# Designing a minibinder for an anti-anti-sigma factor

A cysteine sits among small and hydrophobic side chains on a helix of the target, an anti-anti-sigma factor from Actinoplanes friuliensis. An 85-residue minibinder is modelled against this surface. All structures and outcomes here are computed, so real binding may differ.

Target sequence: MVRVTVSGDVDAGTAPMLDRALQQALDQGQDRLEIDLAGVTHFSCAGLVVLVQTAERCRGDFVVVRTAAAVRRLLRVLDPPPLPSASSEGVTAELRF

Starting binder: MSKKDIIKVLIKEMKEAIDEYKKEAGEEEEEEEEEEEEEEEYTLDDLKEILEIAEKIIEKVGPDKITPTFKRAYEDMEFVFKKLA

The predicted pose of the binder on its target:
Amino acid sequence: MVRVTVSGDVDAGTAPMLDRALQQALDQGQDRLEIDLAGVTHFSCAGLVVLVQTAERCRGDFVVVRTAAAVRRLLRVLDPPPLPSASSEGVTAELRF
Amino acid sequence: MSKKDIIKVLIKEMKEAIDEYKKEAGEEEEEEEEEEEEEEEYTLDDLKEILEIAEKIIEKVGPDKITPTFKRAYEDMEFVFKKLA
Repeated sequence: MVRVTVSGDVDAGTAPMLDRALQQALDQGQDRLEIDLAGVTHFSCAGLVVLVQTAERCRGDFVVVRTAAAVRRLLRVLDPPPLPSASSEGVTAELRF
Repeated sequence: MSKKDIIKVLIKEMKEAIDEYKKEAGEEEEEEEEEEEEEEEYTLDDLKEILEIAEKIIEKVGPDKITPTFKRAYEDMEFVFKKLA
């Protein structure tokens, strides 16, 4: 399992760094990628498209384990929002913006 | 979730940012919201058209005079368009 922890603002200025971090996480070849967004203070469609495309490339489980209010506001536009998952421990990457 | 869902989310975010810009600027009292046909599916061509409109607004107003909210929304839209194109 690989976990990526994100904090701060996610927008067009920061999404490229998030994209690279998620690509590097996928390259580890783990069977589960966990995304922790609890520390996110702003989340735009730039961040969403990066997450969706990462999920499409992920061959194992792709799970958003925690969200923040900024993230939940954006996800409400979707059909049923993805369910928060249980947390677990493993390889972690932290992104602060 | 599909590319069409992402485009739908982006269009809603852009509309919200434009509305917030109008409130912050205090200039628009007329409704810019067009009662357009209710499109249930948006395409990349629709996104490109909206991006071009935003660029014309920036050119008309001046890039140093647009609000930070509008600028952030435009940059998000440009990023998403490049990702989906």

In the starting model, the binder's first helix lies against target C45, V49, V52 and L74. Its third helix also meets C45 and V49, and reaches the target's polar D9, D11, D19 and S44. Each trial makes changes to the baseline, the best binder so far.

## Trial 1: D to L at position 76, K to Y at position 83

Problem: Should I expect these changes to boost binding?

Solution: No, expect a large decline, with no reliable placement on the target. In the baseline's third helix, D76 hydrogen-bonds to target S44 and the backbone of A12, while K83 forms a salt bridge with target D19. Leucine cannot make those hydrogen bonds and tyrosine lacks the charge, so either change could be responsible. The baseline stays.

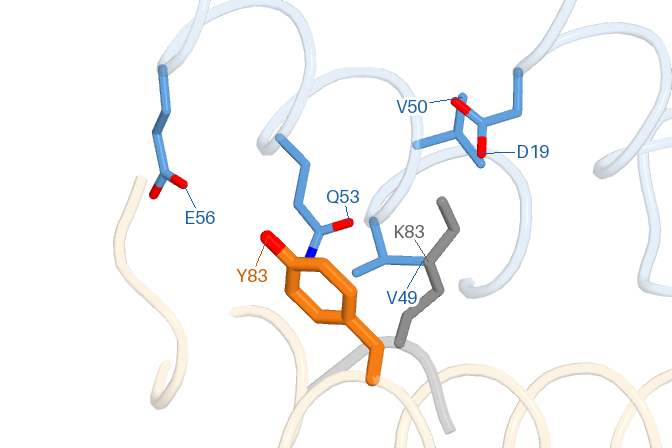
K to Y at position 83, overlaid on the earlier pose near target D19, V49 and Q53, with the old side chain gray, the new one orange and target residues blue. The close-ups each come from a single predicted structure, whose polar contacts are dashed; the discussion ignores those that don't recur across predictions.

## Trial 2: I to Y at position 6, E to W at position 13, R to L at position 72

Problem: Does this set bring about stronger predicted binding than the baseline's?

Solution: No, predicted binding weakens, and the pose is uncertain. Binder I6 rests against target V49 and V52, and binder E13 only grazes target L74. Large rings may crowd these first-helix positions. Leucine also cannot reproduce the salt bridges from binder R72 to target D9 and D11. The changes are dropped.

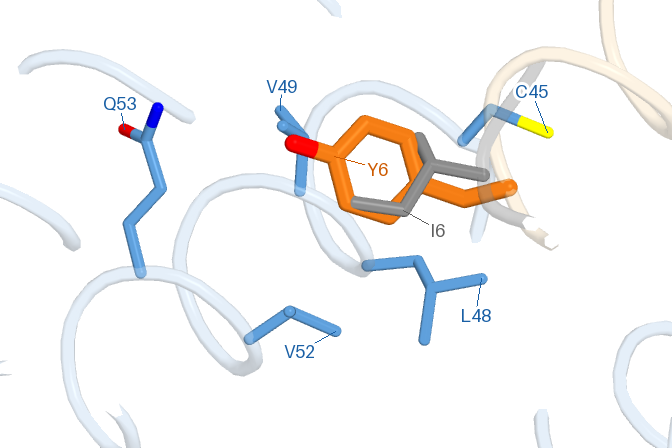
I to Y at position 6, near target L48, V49 and V52.

## Trial 3: E to W at position 75, F to S at position 79, L to D at position 84

Problem: Is the binder predicted to be worse after these changes?

Solution: Yes, far worse, and the model cannot settle on a pose. Binder F79 covers a hydrophobic patch of target A12, A15, P16, A46, V49 and V50, which serine is too small to fill. Aspartate puts a charge where binder L84 meets target V49, and tryptophan adds bulk where binder E75 brushes target A12. Lost hydrophobic contact is a plausible cause. The baseline stands.

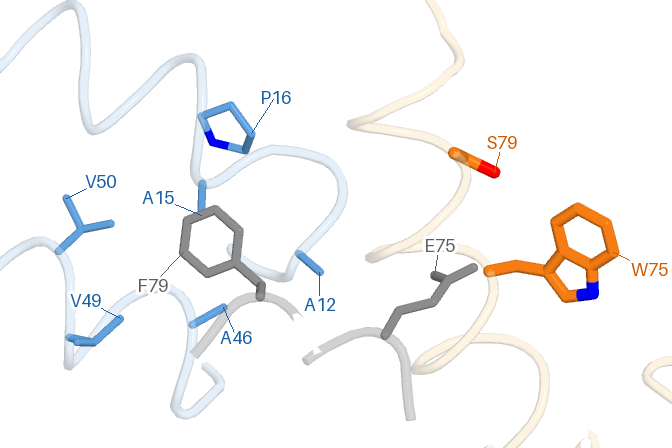
F to S at position 79 and E to W at position 75, overlaid on the earlier pose near target A12, P16 and V49.

## Trial 4: L to Y at position 10, R to D at position 72

Problem: Quick sanity check on this pair: predicted gain, loss, or wash?

Solution: A large predicted loss, without a dependable pose. Aspartate at binder position 72 would face the acidic target D9 and D11, probably turning attraction into repulsion. Tyrosine may also be too big where binder L10 touches target C45. Neither change is kept.

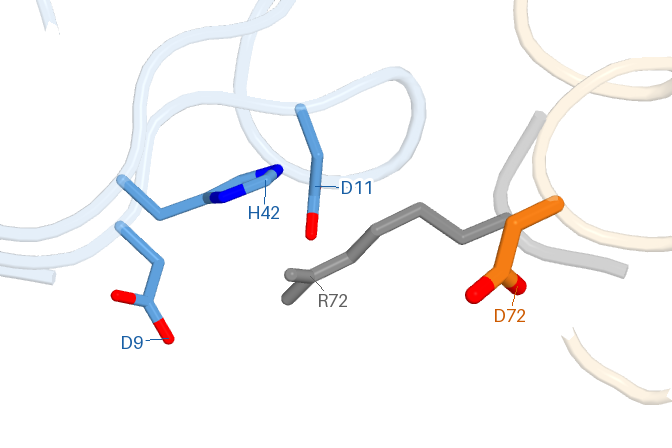
R to D at position 72, near target D9, D11 and H42.

## Trial 5: S to N at position 2, D to L at position 5, L to A at position 10

Problem: Should I expect a boost in binding from these first-helix changes?

Solution: Yes, a large boost is likely. Binder S2 and D5 have no stable target contacts, whereas N2 reaches target V52 and L5 meets target L78, a suitably hydrophobic partner. The smaller binder A10 still touches target C45.

Binder M1 lets go of the target, but binder I6 gains target L48. Binder E13 now lies against target S44 and hydrogen-bonds to the backbone of C45. The helix may be seating better, though no single change can take the credit. This becomes the baseline.

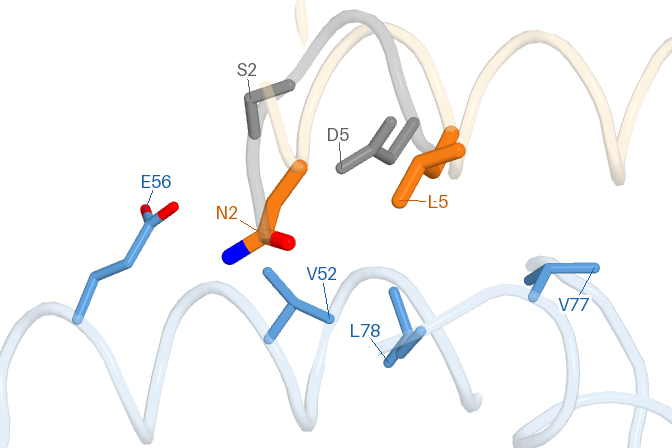
S to N at position 2 and D to L at position 5, near target V52, V77 and L78.

## Trial 6: E to Y at position 13, E to L at position 27, F to Y at position 79

Problem: Do these changes bring about stronger binding in the model?

Solution: No, modelled binding weakens. Binder Y13 still touches target S44 and C45, but loses glutamate's backbone hydrogen bond and a salt bridge to target R73. Binder I6 and V9 also lose contact with target L48 and C45, respectively.

Binder Y79 covers the same patch as phenylalanine, and loop position 27 stays clear of the target. That makes position 13 the likeliest cause, although burying the hydroxyl of Y79 could also cost something. The baseline holds.

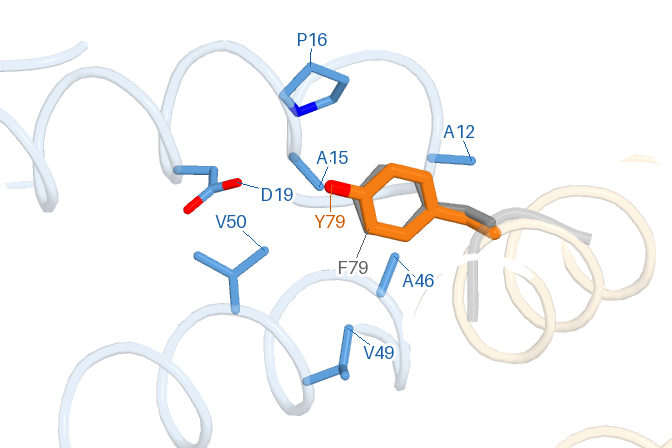
F to Y at position 79, near target A15, P16, D19 and V50.

## Trial 7: M to V at position 77, K to R at position 83

Problem: Is this a worse binder than the baseline, according to the prediction?

Solution: No, it is predicted to bind better. Binder R83 keeps lysine's salt bridge to target D19 and adds packing and a further hydrogen bond with target Q53. Arginine's broad, donor-rich tip may explain the gain, despite approaching the positive target R57. Binder position 77 only skims target C45 before and after. Both changes carry forward.

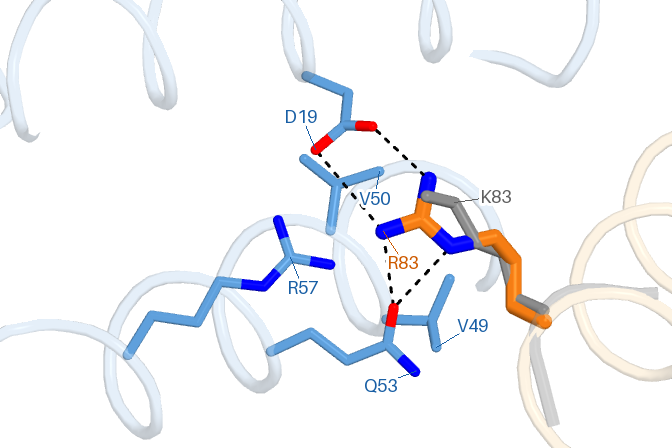
K to R at position 83, near target D19, Q53 and R57.

## Trial 8: I to V at position 6, K to L at position 12, A to Q at position 85

Problem: Quick check on this trio: does the model give a gain, a loss, or a wash?

Solution: A predicted gain. Binder V6 keeps isoleucine's contacts with target L48, V49 and V52, so a smaller hydrophobic side chain appears sufficient. Binder position 12 loses a faint contact with target V77, and position 85 remains free. Binder R83 no longer sits close to target R57, which may ease repulsion, but the contacts offer no clear explanation. This is the new baseline.

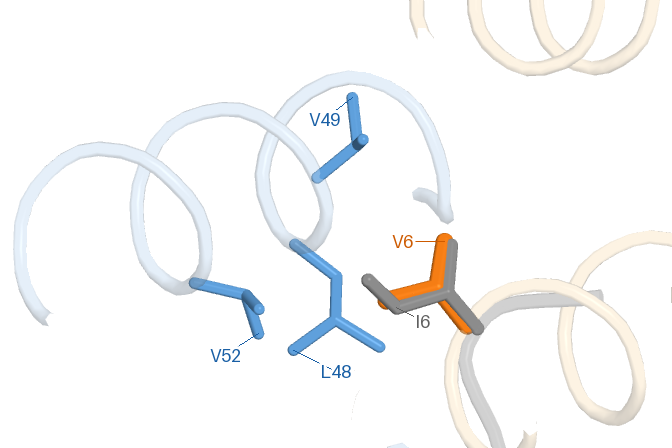
I to V at position 6, near target L48, V49 and V52.

## Trial 9: L to A at position 5, D to A at position 76

Problem: Should I expect these two alanines to boost binding?

Solution: No, expect a steep decline and a different pose. Binder A5 no longer reaches target L78. Binder A76 touches target C45 and A46, but loses the hydrogen bonds to target S44 and the A12 backbone. Those bonds may be worth more than the cost of placing an aspartate near the negative target D11, though the lost leucine clouds the comparison. Both changes are discarded.

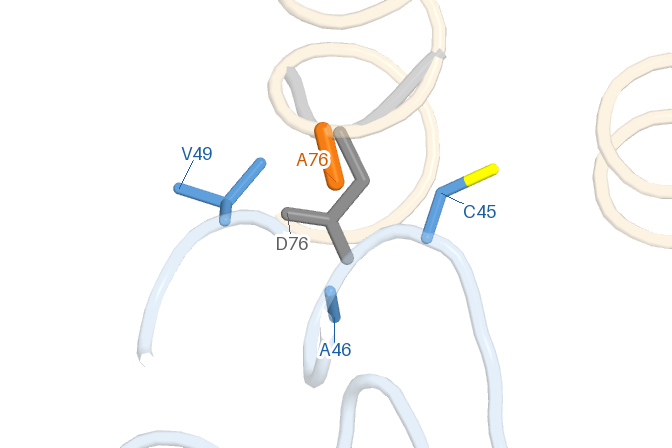
D to A at position 76, near target C45, A46 and V49, with the old binder superimposed on the new pose.

## Trial 10: L to I at position 51, E to D at position 59, D to E at position 64

Problem: Does this set bring about stronger computed binding?

Solution: No; computed binding roughly matches the baseline's. These conservative changes lie in the binder's second helix and a loop, without lasting target contact. Some contacts shift elsewhere, including looser packing of binder E13 against target S44 and C45, to little net effect. The baseline stays.

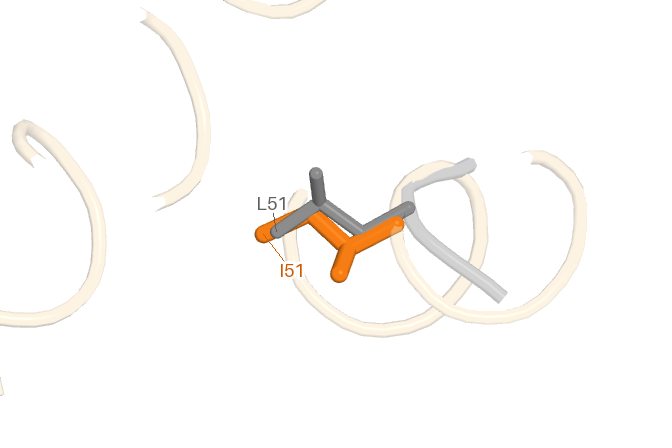
L to I at position 51, with no target residue close enough to draw.

## Trial 11: R to N at position 72, D to K at position 76, F to L at position 79

Problem: Is the binder expected to be worse after these third-helix changes?

Solution: Yes, much worse, with no trustworthy pose. Asparagine lacks the charge that pairs binder R72 with target D9 and D11. Lysine might seem suited to nearby target D11, but it cannot accept hydrogen bonds as binder D76 can. Leucine offers less surface than binder F79. Any of these could contribute, and none is kept.

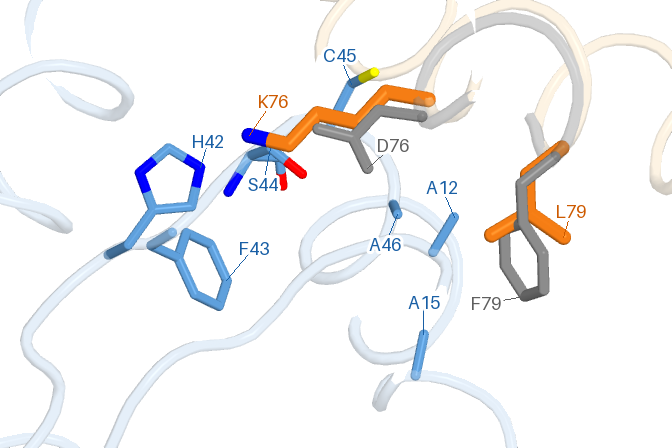
D to K at position 76 and F to L at position 79, overlaid on the earlier pose near target A12, S44 and A46.

## Trial 12: K to R at position 3, K to R at position 56, D to E at position 64

Problem: Quick sanity check on these swaps: expected gain, loss, or wash?

Solution: A predicted wash. Each preserves charge at a binder position that does not engage the target. Unlike at position 83, arginine finds no target partner here. The baseline is unchanged.

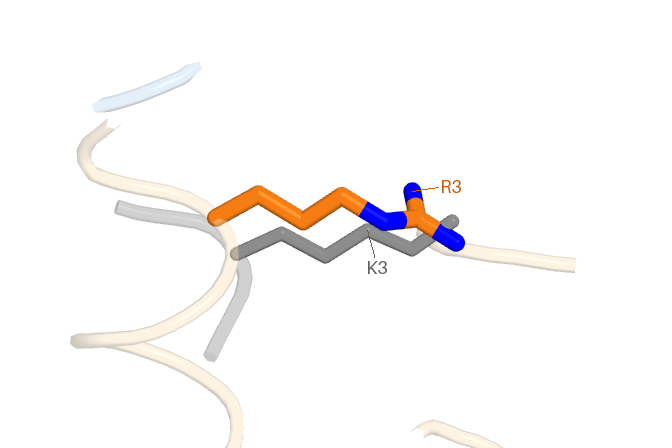
K to R at position 3, with no target residue within drawing range.

## Trial 13: E to L at position 13, D to N at position 76, F to L at position 79

Problem: Should I expect this combination to boost binding?

Solution: No, expect a large decline and an unresolved pose. Leucine cannot make the hydrogen bond from binder E13 to the target C45 backbone. Asparagine keeps the shape of binder D76 but replaces an accepting oxygen with a donor group, which may suit target S44 and A12 less well. Leucine again stands in for the ring of binder F79. The effects cannot be separated, and the baseline remains.

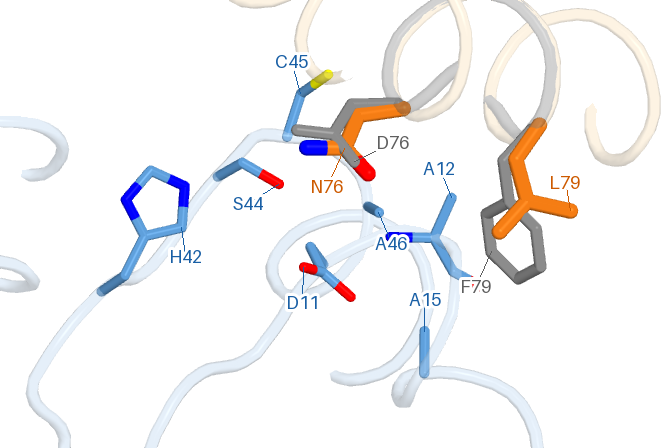
D to N at position 76 and F to L at position 79, overlaid on the earlier pose near target D11, A12 and S44.

## Trial 14: E to K at position 16, K to L at position 22, K to S at position 82

Problem: Do these changes bring about stronger predicted binding?

Solution: No; predicted binding stays about level. These positions lie on the binder's two contacting helices, yet none holds a target contact before or after. That probably explains why even a charge reversal is tolerated. The changes are not adopted.

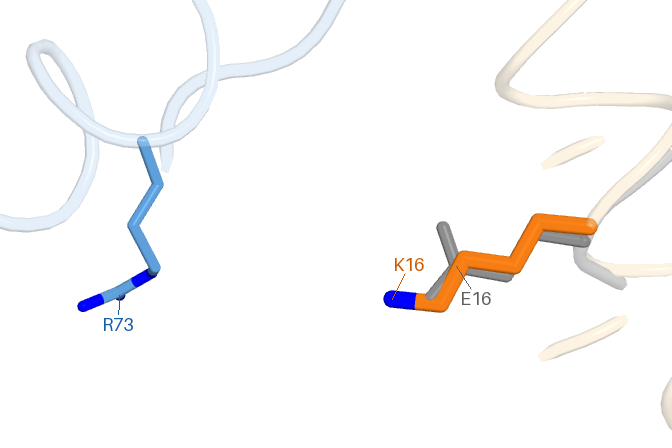
E to K at position 16, with target R73 shown.

## Trial 15: E to G at position 38, E to Q at position 55

Problem: Is the modelled binder worse after this pair?

Solution: No, it is predicted to bind about the same. The changes remove negative charges from the binder's long acidic loop and second helix, where neither old nor new residues engage the target. The baseline stands.

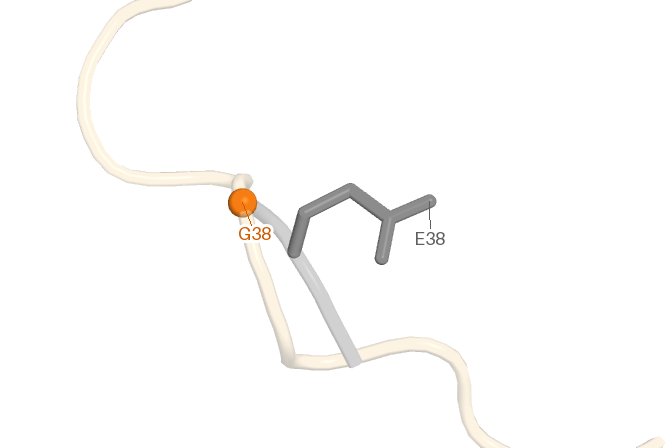
E to G at position 38, with no target residue near enough to show.

## Trial 16: A to K at position 25, E to N at position 30, K to S at position 82

Problem: Quick check on these three: computed gain, loss, or wash?

Solution: A computed wash. Binder positions 25, at the end of the first helix, 30, in the following loop, and 82, in the third helix, form no persistent target contacts in either version. Their charge seems to matter little, and the baseline stays.

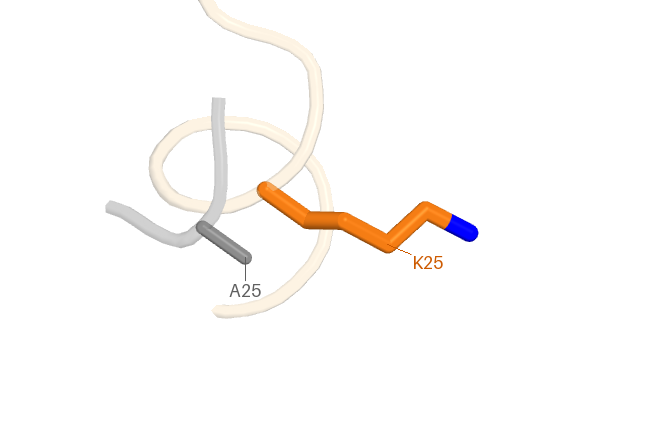
A to K at position 25, with no target residue close enough to appear.

## Trial 17: E to S at position 13, V to Y at position 80

Problem: Should I expect this pair to boost binding?

Solution: No, expect a sharp decline, with the binder's placement in doubt. Serine is probably too short to reach the target C45 backbone as binder E13 does. Binder V80 sits against target C45 and V49, where tyrosine may not fit. Neither change carries forward.

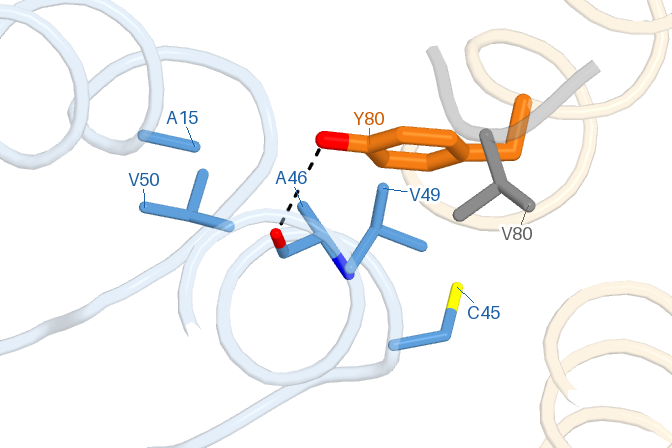
V to Y at position 80, near target C45, A46 and V49.

## What the target wants from a binder

The best design comes from trial 8 and carries the changes from trials 5, 7 and 8. It has a confidently modelled interface and is predicted to bind far better than the starting binder.

Final binder: MNKKLVIKVAILEMKEAIDEYKKEAGEEEEEEEEEEEEEEEYTLDDLKEILEIAEKIIEKVGPDKITPTFKRAYEDVEFVFKRLQ

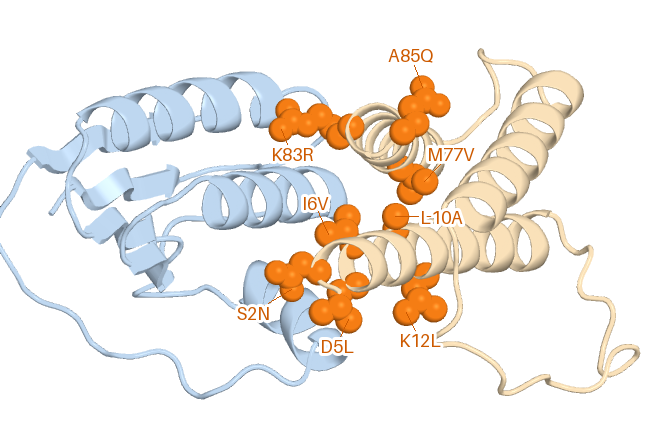
The final complex, with the target pale blue, the binder pale orange and side chains that differ from the start as orange spheres.

Every trial combines changes, so preferences at single positions are inferences. The predictions favor compact hydrophobic side chains around target C45, L48, V49 and V52: binder V6, V9, A10 and V80. Binder N2, L5 and L84 extend this surface, with L5 reaching target L78. Binder F79 supplies a ring for the patch around target A15, P16 and V50.

Around that core, the predictions favor specific polar partners. Binder E13 bonds to the target C45 backbone, and binder D76 to target S44 and the A12 backbone. Binder R72 pairs with target D9 and D11, and binder R83 with target D19 and Q53.

The models argue against large rings at binder positions 6, 10, 13 and 80, shrinking L5 or F79, charging position 84, replacing E13 or D76, and removing the positive charge at 72 or 83. Changes confined to positions away from the interface make little predicted difference.